Nanobody substitutions against the PhiH1 repressor-like protein

The target was the PhiH1 repressor-like protein from Halobacteria.

Target sequence: MRLSGDFMVICDERILEYLSENETGTPKQMEDSGLVRFSRSYITQRAKVLLNHGMLRHLGNGVYTLSEEGQQYLDGELDAATLEPKEE

Starting nanobody, numbered sequentially along the chain: EVQLVESGGGLVQPGGSLTLSCAASGFTFSDYDMAWYRQAPGKKRELVAFIFTSGRTVYMDSVKGRFTISRDNAKNSVYLQMNSLRAEDTAVYYCAALGRSSDEYSWGQGTLVTVSS

The two are predicted to dock like this:
């Protein structure tokens, strides 16, 4: 069972699942796949939120992958409520 | 201070192989994710391969099955084995390091790989 944090919304789950299946992805690729059924701009916004909570790594040129924490969340091994956003 | 020194670049024919090495110093190597990026003339620097502290690896589709990233924490080194090289692999290859909670990469100076007959 996944233990989501208060910051999380349904788009976040689709992003994490996409990256678990595909290893890497851009918001454009996620949108084009039909698997993350939100606008590209909204996917971009949510990917940045996930990055700021340590659930993704940004690999450059808009490409993301799961961090270790992101994978642990999907596996039910991490309570996302314990994650804090990075200060900017 | 973080230092990354690439070596192993050179001229190789299509279909050939080459091993790149990156020696790291100035940080606790086992705490850093490591990567190889490349930049061809007139193009943006792009990821080639990424290796997490856990040993988990990620490859761009264009190199899957041909390139292998590895790390040796005892030698503070990361490697890129490149097989079945193609002309489009010609680029300057950069070693990169990323701290566990950082969005900022540290970069090496690069090593040139030229694939040409």
């Amino acid at each position: 069972m996944r233990l989501s944090g208060d910051f999380m919304v349904i788009c976040d789950e689709r992003i994490l699942e996409y990256l678990s299946e595909n290893e890497t992805g851009t918001p454009k690729q996620m949108e084009d796949s039909g698997l993350v059924r939100f606008s590209r701009s909204y996917i971009t916004q949510r990917a940045k939120v996930l990055l700021n909570h340590g659930m993704l790594r940004h690999l450059g040129n808009g490409v993301y992958t799961l961090s270790e924490e992101g994978q642990q969340y999907l596996d039910g091994e991490l309570d996302a409520a314990t994650l804090e956003p990075k200060e900017e | 201070e973080v230092q990354l020194v690439e070596s192993g670049g050179g001229l190789v024919q299509p279909g050939g192989s080459l091993t790149l090495s990156c020696a790291a110093s100035g940080f606790t190597f086992s705490d850093y994710d490591m990567a190889w990026y490349r930049q061809a003339p007139g193009k943006k620097r792009e990821l080639v391969a990424f290796i997490f502290t856990s040993g988990r690896t990620v490859y761009m589709d264009s190199v899957k099955g041909r390139f292998t990233i590895s790390r040796d924490n005892a030698k503070n080194s990361v490697y890129l084995q490149m097989n079945s090289l193609r002309a489009e692999d010609t680029a300057v290859y950069y070693c990169a390091a990323l701290g566990r909670s950082s969005d900022e990469y540290s970069w090496g100076q690069g090593t040139l790989v030229t694939v040409s007959s």

All structures and outcomes below were computed rather than measured, and real binding may differ.

Trial 1 made S101→R in the binder's CDR3, where serine only grazed target K86. With S101→R, the binder was predicted to bind more avidly, and this became the working design. Arginine merely brushed target H53, R57 and K86, but binder L98 now packed against target R57, and the backbones of binder G99 and S102 hydrogen-bonded to it. The benefit may have come from a better-seated loop.

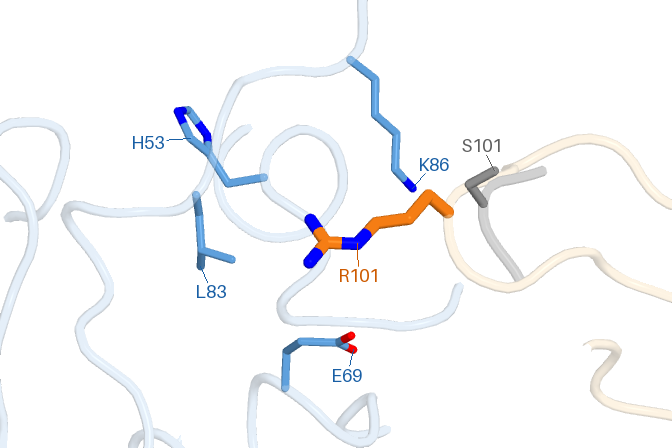
S101→R, with the old side chain gray, the new one orange, and target H53, E69, L83 and K86 blue. Each close-up shows one of several predicted models, with close polar atoms joined by dashes; the text counts only contacts that most of the models share.

Trial 2 paired S54→E and V58→L in CDR2. Serine had hydrogen-bonded to target E68, and valine had rested against target E23. The bottom line was much poorer predicted binding. Leucine reached target E23, L59 and T65, but binder E54 sat near target E68, and binder R100 near target R57. These like-charge pairs may have hurt, as may binder Y37's lost packing with target L59.

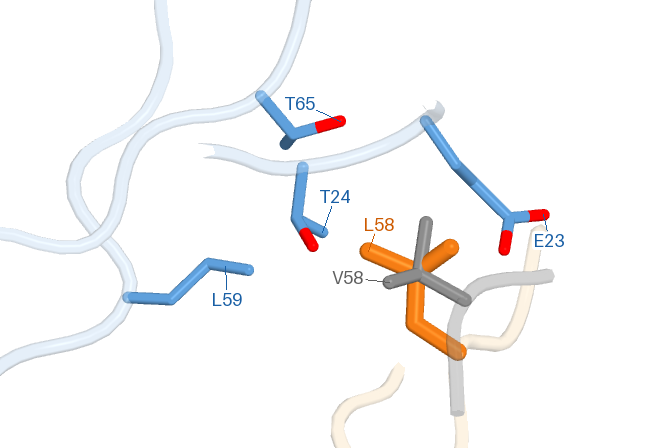
V58→L with target E23, T24, L59 and T65.

Trial 3 made R56→Q in CDR2, where arginine hydrogen-bonded to the backbone of target L66. The computed call was far worse. Glutamine bonded to target E23 instead and the binder shifted, its F52 leaving target R57 and E68 and its S54 losing the bond to target E68. The long arginine probably helped hold CDR2 in position.

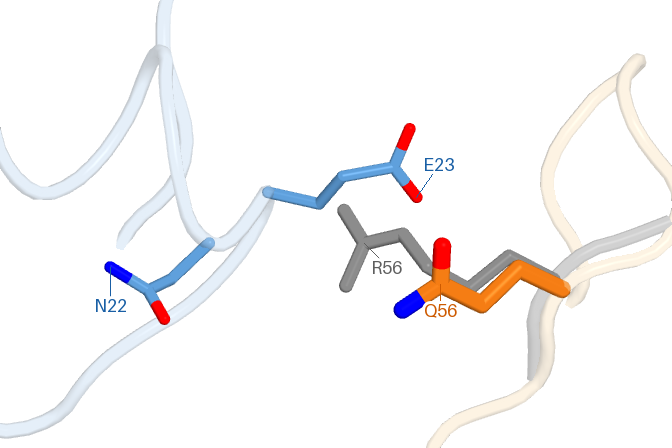
R56→Q with target N22 and E23, the old binder laid onto the new pose.

Trial 4 combined F52→D in CDR2 with R100→Y in CDR3. Phenylalanine had lain against target R57, S67 and E68, while arginine had a backbone hydrogen bond to target R57 and a salt bridge to target E69. Predicted binding was far looser than for the working design. The binder could not be placed reliably, leaving no contacts to interpret. Trading a ring for an acid near target E68 was one plausible cause.

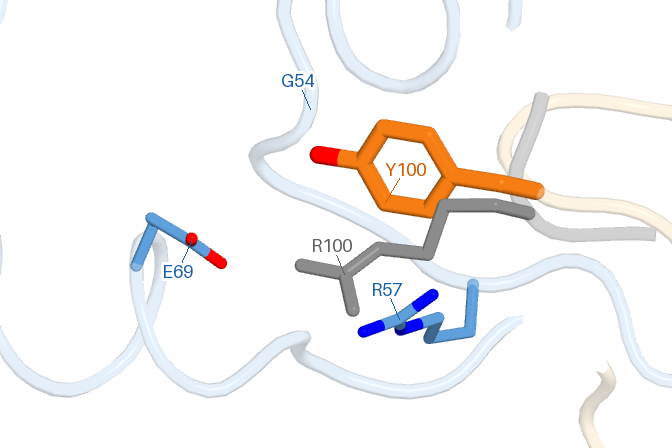
R100→Y with target G54, R57 and E69, the old binder laid onto the new pose.

Trial 5 made V58→Y, replacing the CDR2 valine that touched target E23. With tyrosine in place, the binder was predicted to underperform the working design. The ring met target V63 in a shifted pose, costing binder F52 and S54 their contacts with target E68. This position may have had little room for a larger side chain.

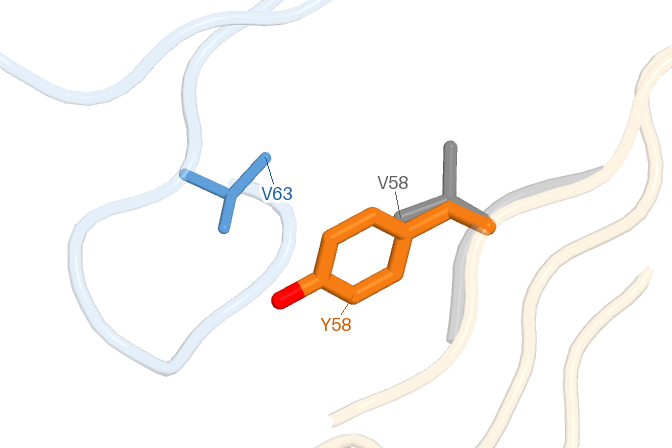
V58→Y with target V63, the old binder laid onto the new pose.

Trial 6 paired R56→T with S102→N. Arginine had bonded to the backbone of target L66, and the serine's backbone to target R57. With both substitutions, the binder was expected to bind far less avidly. Threonine turned to target E23, while asparagine made only glancing contacts around target L51, R57 and K86. The resemblance to trial 3 suggested the lost arginine, though neither change was isolated.

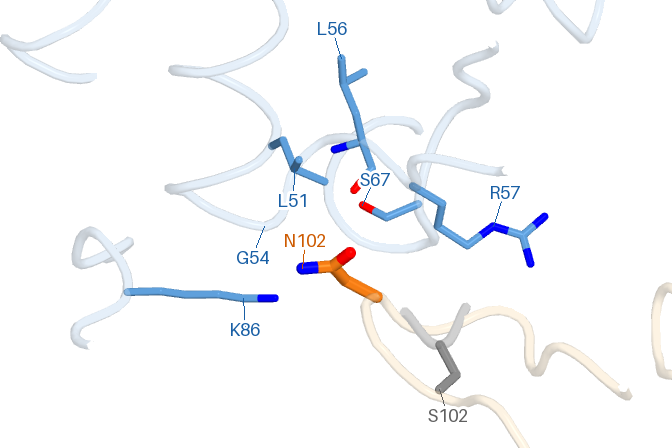
S102→N with target L51, G54, L56, R57, S67 and K86, the old binder laid onto the new pose.

Trial 7 made D103→R in CDR3, where aspartate packed against target L51 and formed a salt bridge with target K86. The prediction came down to poorer binding. Arginine stayed against target L51 and hydrogen-bonded to target N52, but the bridge disappeared, as did binder S102's bond to target R57. A positive charge probably fitted badly near the target's basic R57 and K86.

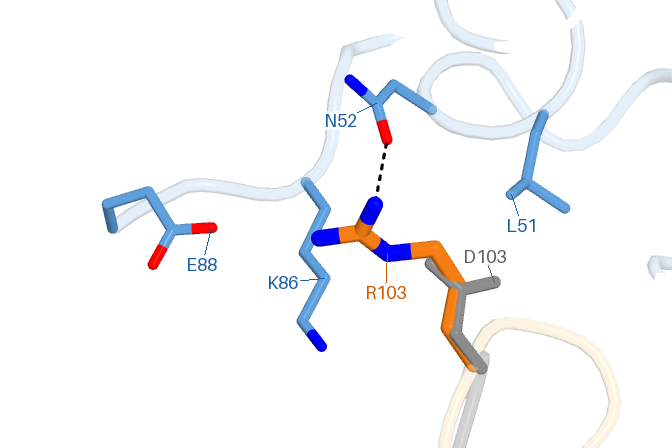
D103→R with target L51, N52, K86 and E88.

Trial 8 combined R56→H and D103→S, replacing residues that contacted the backbone of target L66 and target L51 and K86, respectively. The modelled verdict was far worse. Histidine bonded to target E23, and serine touched target K86 without the salt bridge or the packing against target L51. Shorter side chains may have weakened the hold of both loops.

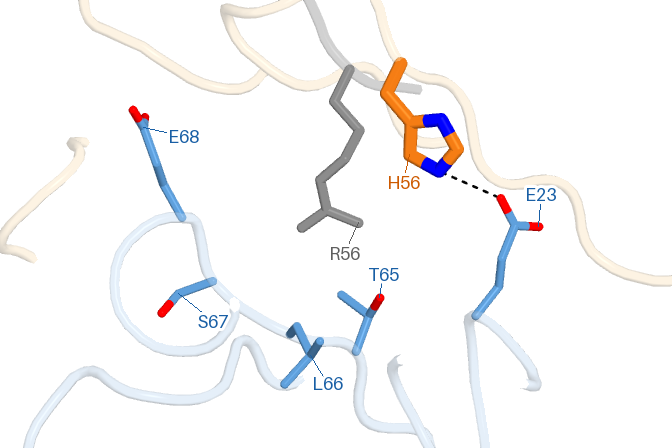
R56→H with target E23, T65, L66, S67 and E68.

Trial 9 made R100→P and E104→K in CDR3. Arginine had bonded to target R57 and E69, while glutamate had no lasting target contact. Predicted binding was tighter, and both substitutions joined S101→R in the working design. Proline only skimmed target R57 and lysine found no steady partner, but binder D103 gained a salt bridge to target R57. Proline may have stiffened the loop favorably, though the charge reversal could also have contributed.

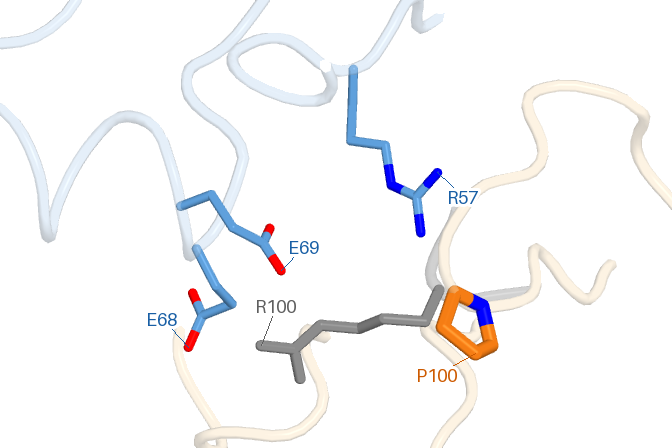
R100→P with target R57, E68 and E69.

Trial 10 paired T57→N in CDR2 with Y105→S in CDR3. Threonine had grazed target E23, and tyrosine had hydrogen-bonded to the backbone of target H58. With these in place, the binder fell far below the working design in the prediction. Neither new residue held a target contact, and binder D103 lost its bridge to target R57. Serine was probably too short to reach the tyrosine's partner.

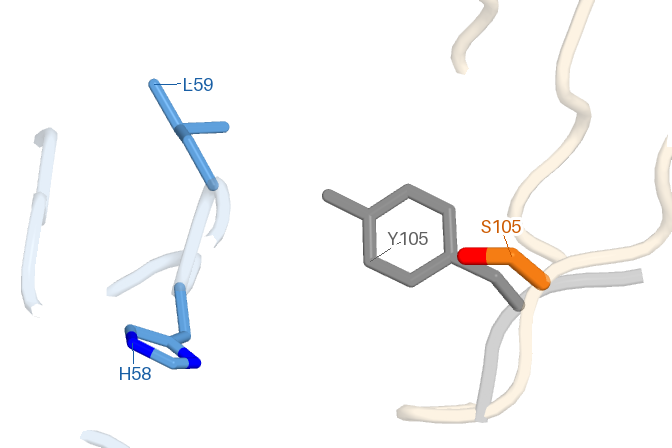
Y105→S with target H58 and L59.

Trial 11 made D103→N, where aspartate lay against target L51 and bridged to target R57 and K86. With asparagine, the binder was expected to bind about as before, and the working design stayed unchanged. The amide packed against target L51 and hydrogen-bonded to its backbone. That bond perhaps offset the loss of both salt bridges and of other CDR3 contacts with target R57.

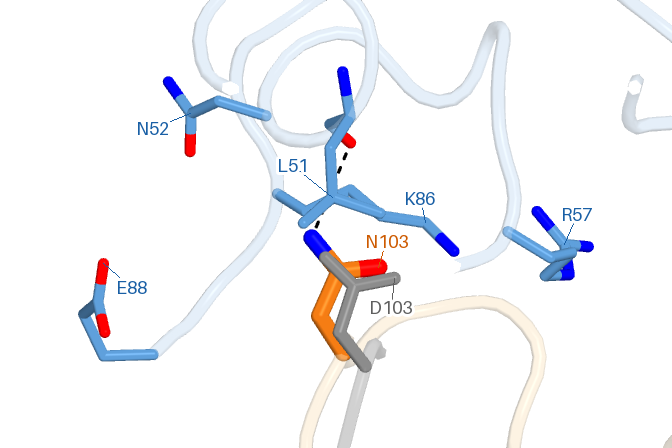
D103→N with target L51, N52, R57, K86 and E88.

Trial 12 combined L98→E and Y105→Q in CDR3. Leucine had held target R57 through packing and a backbone hydrogen bond, and tyrosine had bonded to target H58. The upshot was much poorer predicted binding. Glutamate formed a salt bridge with target R57, but glutamine made no stable contact. As in trial 10, the missing tyrosine was a likely cost, though it was not tested alone.

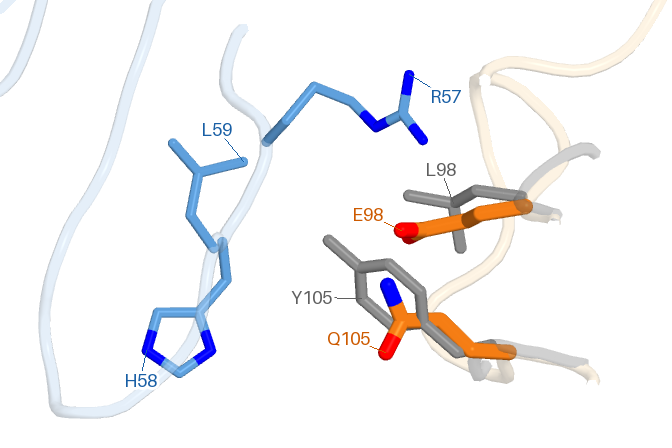
L98→E and Y105→Q with target R57, H58 and L59.

Trial 13 paired S54→R with D103→E. Serine had hydrogen-bonded to target E68, and aspartate had contacted target L51, R57 and K86. The computed call was no real difference, and neither was kept. Glutamate preserved both salt bridges, while the new arginine lay against target E68 and binder R56 lost its own bridge to that residue. The exchanges may have roughly balanced.

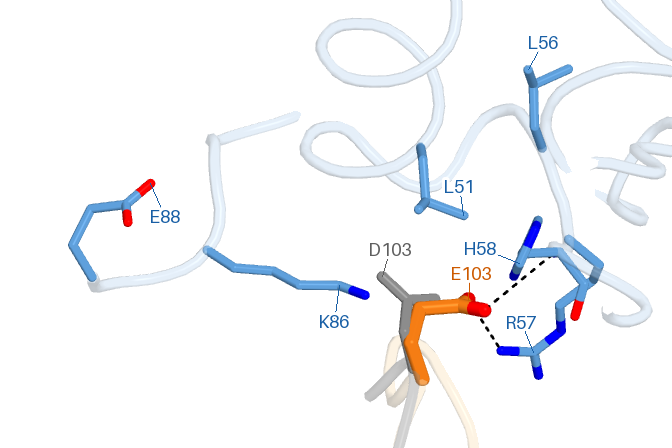
D103→E with target L51, L56, R57, H58, K86 and E88.

Trial 14 made R101→Y, where arginine lightly touched target E84 and K86. Modelled binding was looser than for the working design. Tyrosine only brushed target K86, and binder D103 lost its bridge to target R57. A flexible, positive side chain may have better suited the target's glutamate-rich tail, although such faint contacts explained little.

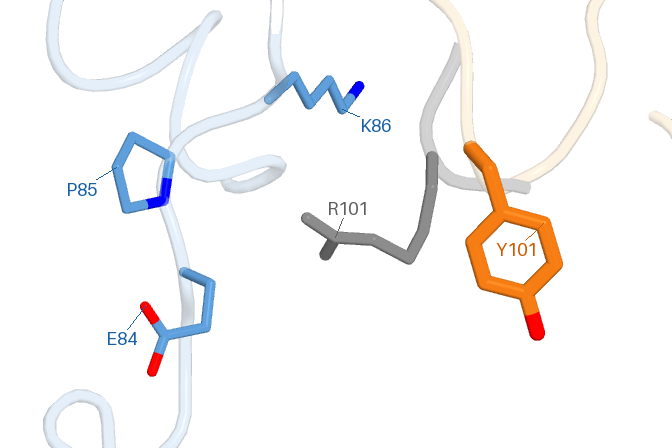
R101→Y with target E84, P85 and K86.

Trial 15 combined D33→F in CDR1 with R101→N. Aspartate had formed a salt bridge with target R57, and arginine had grazed target E84 and K86. With both in place, the binder was predicted to underperform the working design by a wide margin. No dependable arrangement of the complex emerged. A bulky, uncharged ring could not replace the salt bridge, which was a plausible cause alongside the lost arginine.

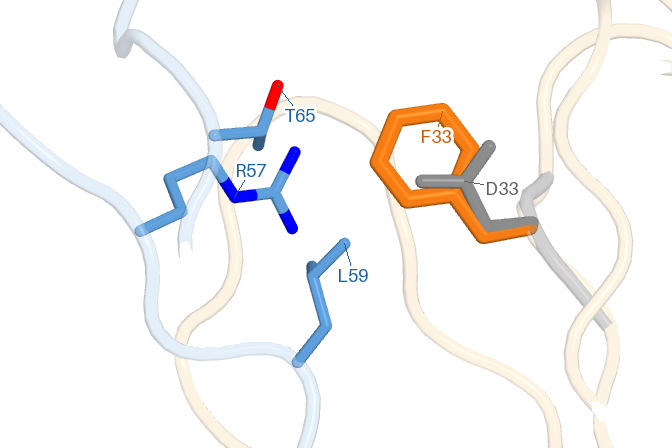
D33→F with target R57, L59 and T65, the old binder laid onto the new pose.

Trial 16 paired S102→T with D103→N. The serine's backbone had bonded to target R57, and aspartate had contacted target L51, R57 and K86. With the pair, the binder was predicted to bind more avidly, and both entered the working design. Asparagine again bonded to the backbone of target L51, threonine skimmed target K86 and E87, and binder R101 gained a backbone-to-backbone hydrogen bond with target E87. Since D103→N alone had been neutral, the branched threonine, by itself or with asparagine, probably steered the loop toward the target's tail.

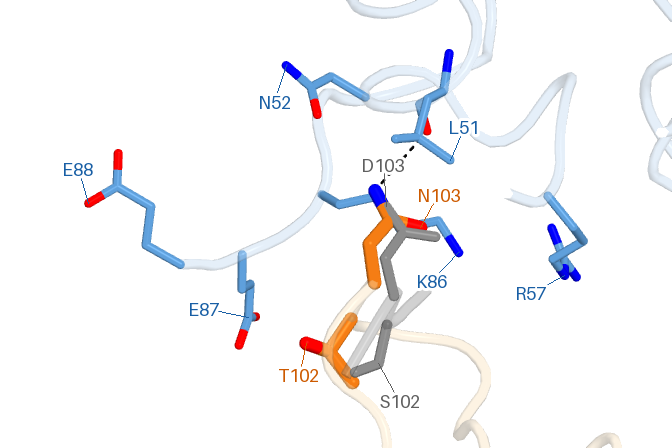
D103→N and S102→T with target L51, N52, R57, K86, E87 and E88.

Trial 17 made R101→V and N103→E. Arginine had held target E87 by a backbone hydrogen bond and a salt bridge, and asparagine had packed against and bonded to target L51. The net result was much poorer predicted binding. Valine had no steady contact, and glutamate left target L51 for a bridge to target K86. That bridge apparently could not make up for both lost attachments.

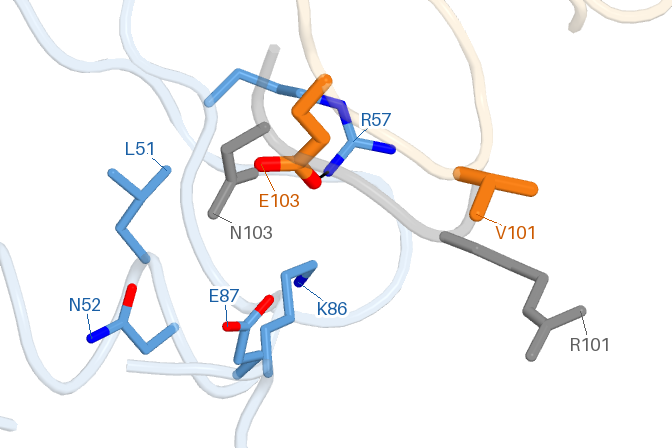
N103→E and R101→V with target L51, N52, R57, K86 and E87.

Trial 18 combined P100→Y and N103→V. Proline had grazed target K86, and asparagine had bonded to the backbone of target L51. The modelled verdict was far worse. Tyrosine only brushed target R57 and E69, valine touched target L51 without the hydrogen bond, and binder R101 lost its backbone bond to target E87. Losing the proline's rigidity, the amide or both may have unseated the loop.

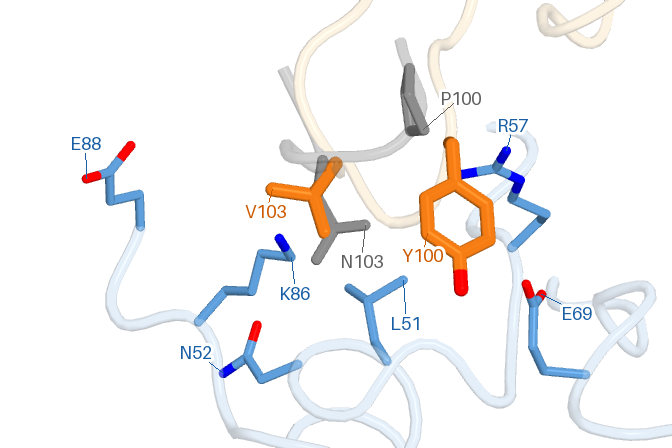
N103→V and P100→Y with target L51, N52, R57, E69, K86 and E88.

The best design overall came from trial 16 and was predicted to bind far better than the start, with a confidently modelled interface. It carried R100→P, S101→R, S102→T, D103→N and E104→K, all in CDR3.

Final sequence: EVQLVESGGGLVQPGGSLTLSCAASGFTFSDYDMAWYRQAPGKKRELVAFIFTSGRTVYMDSVKGRFTISRDNAKNSVYLQMNSLRAEDTAVYYCAALGPRTNKYSWGQGTLVTVSS

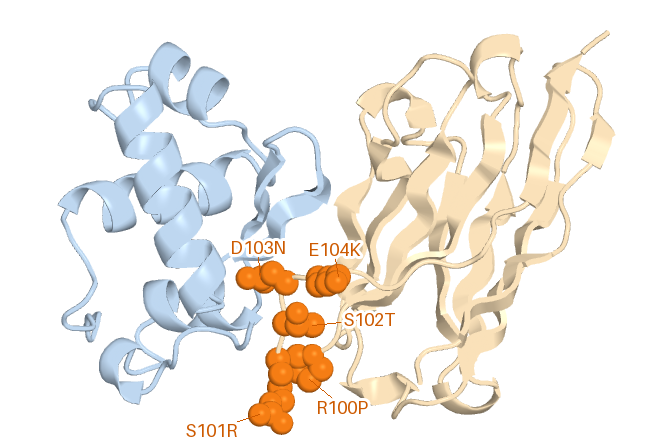
The final complex, with the target pale blue, the binder pale orange and the side chains that differ from the start as orange spheres.

The predictions favored a binder that gripped the target strand from R57 to L59. Target R57 was met by an acid at binder position 33 and aromatic rings at 50 and 52, target L59 by the hydrophobic binder residues Y37, L47 and F50, and the backbone of target H58 by binder Y105. Alongside these, the long binder R56 reached target T65 and L66, binder S54 hydrogen-bonded to target E68, and binder K64 paired with target E23. In CDR3, the predictions favored arginine at 101 for target E87 and, together with threonine at 102, a neutral amide at 103 for target L51. Proline at 100 and lysine at 104 were favored as a pair.

On the evidence of single substitutions, the predictions disfavored glutamine at binder position 56, tyrosine at 58 or 101, and arginine at 103. Less certainly, because the changes came in pairs, they disfavored an acid at binder position 52 or 54, near target E68, and the loss of binder D33 or Y105.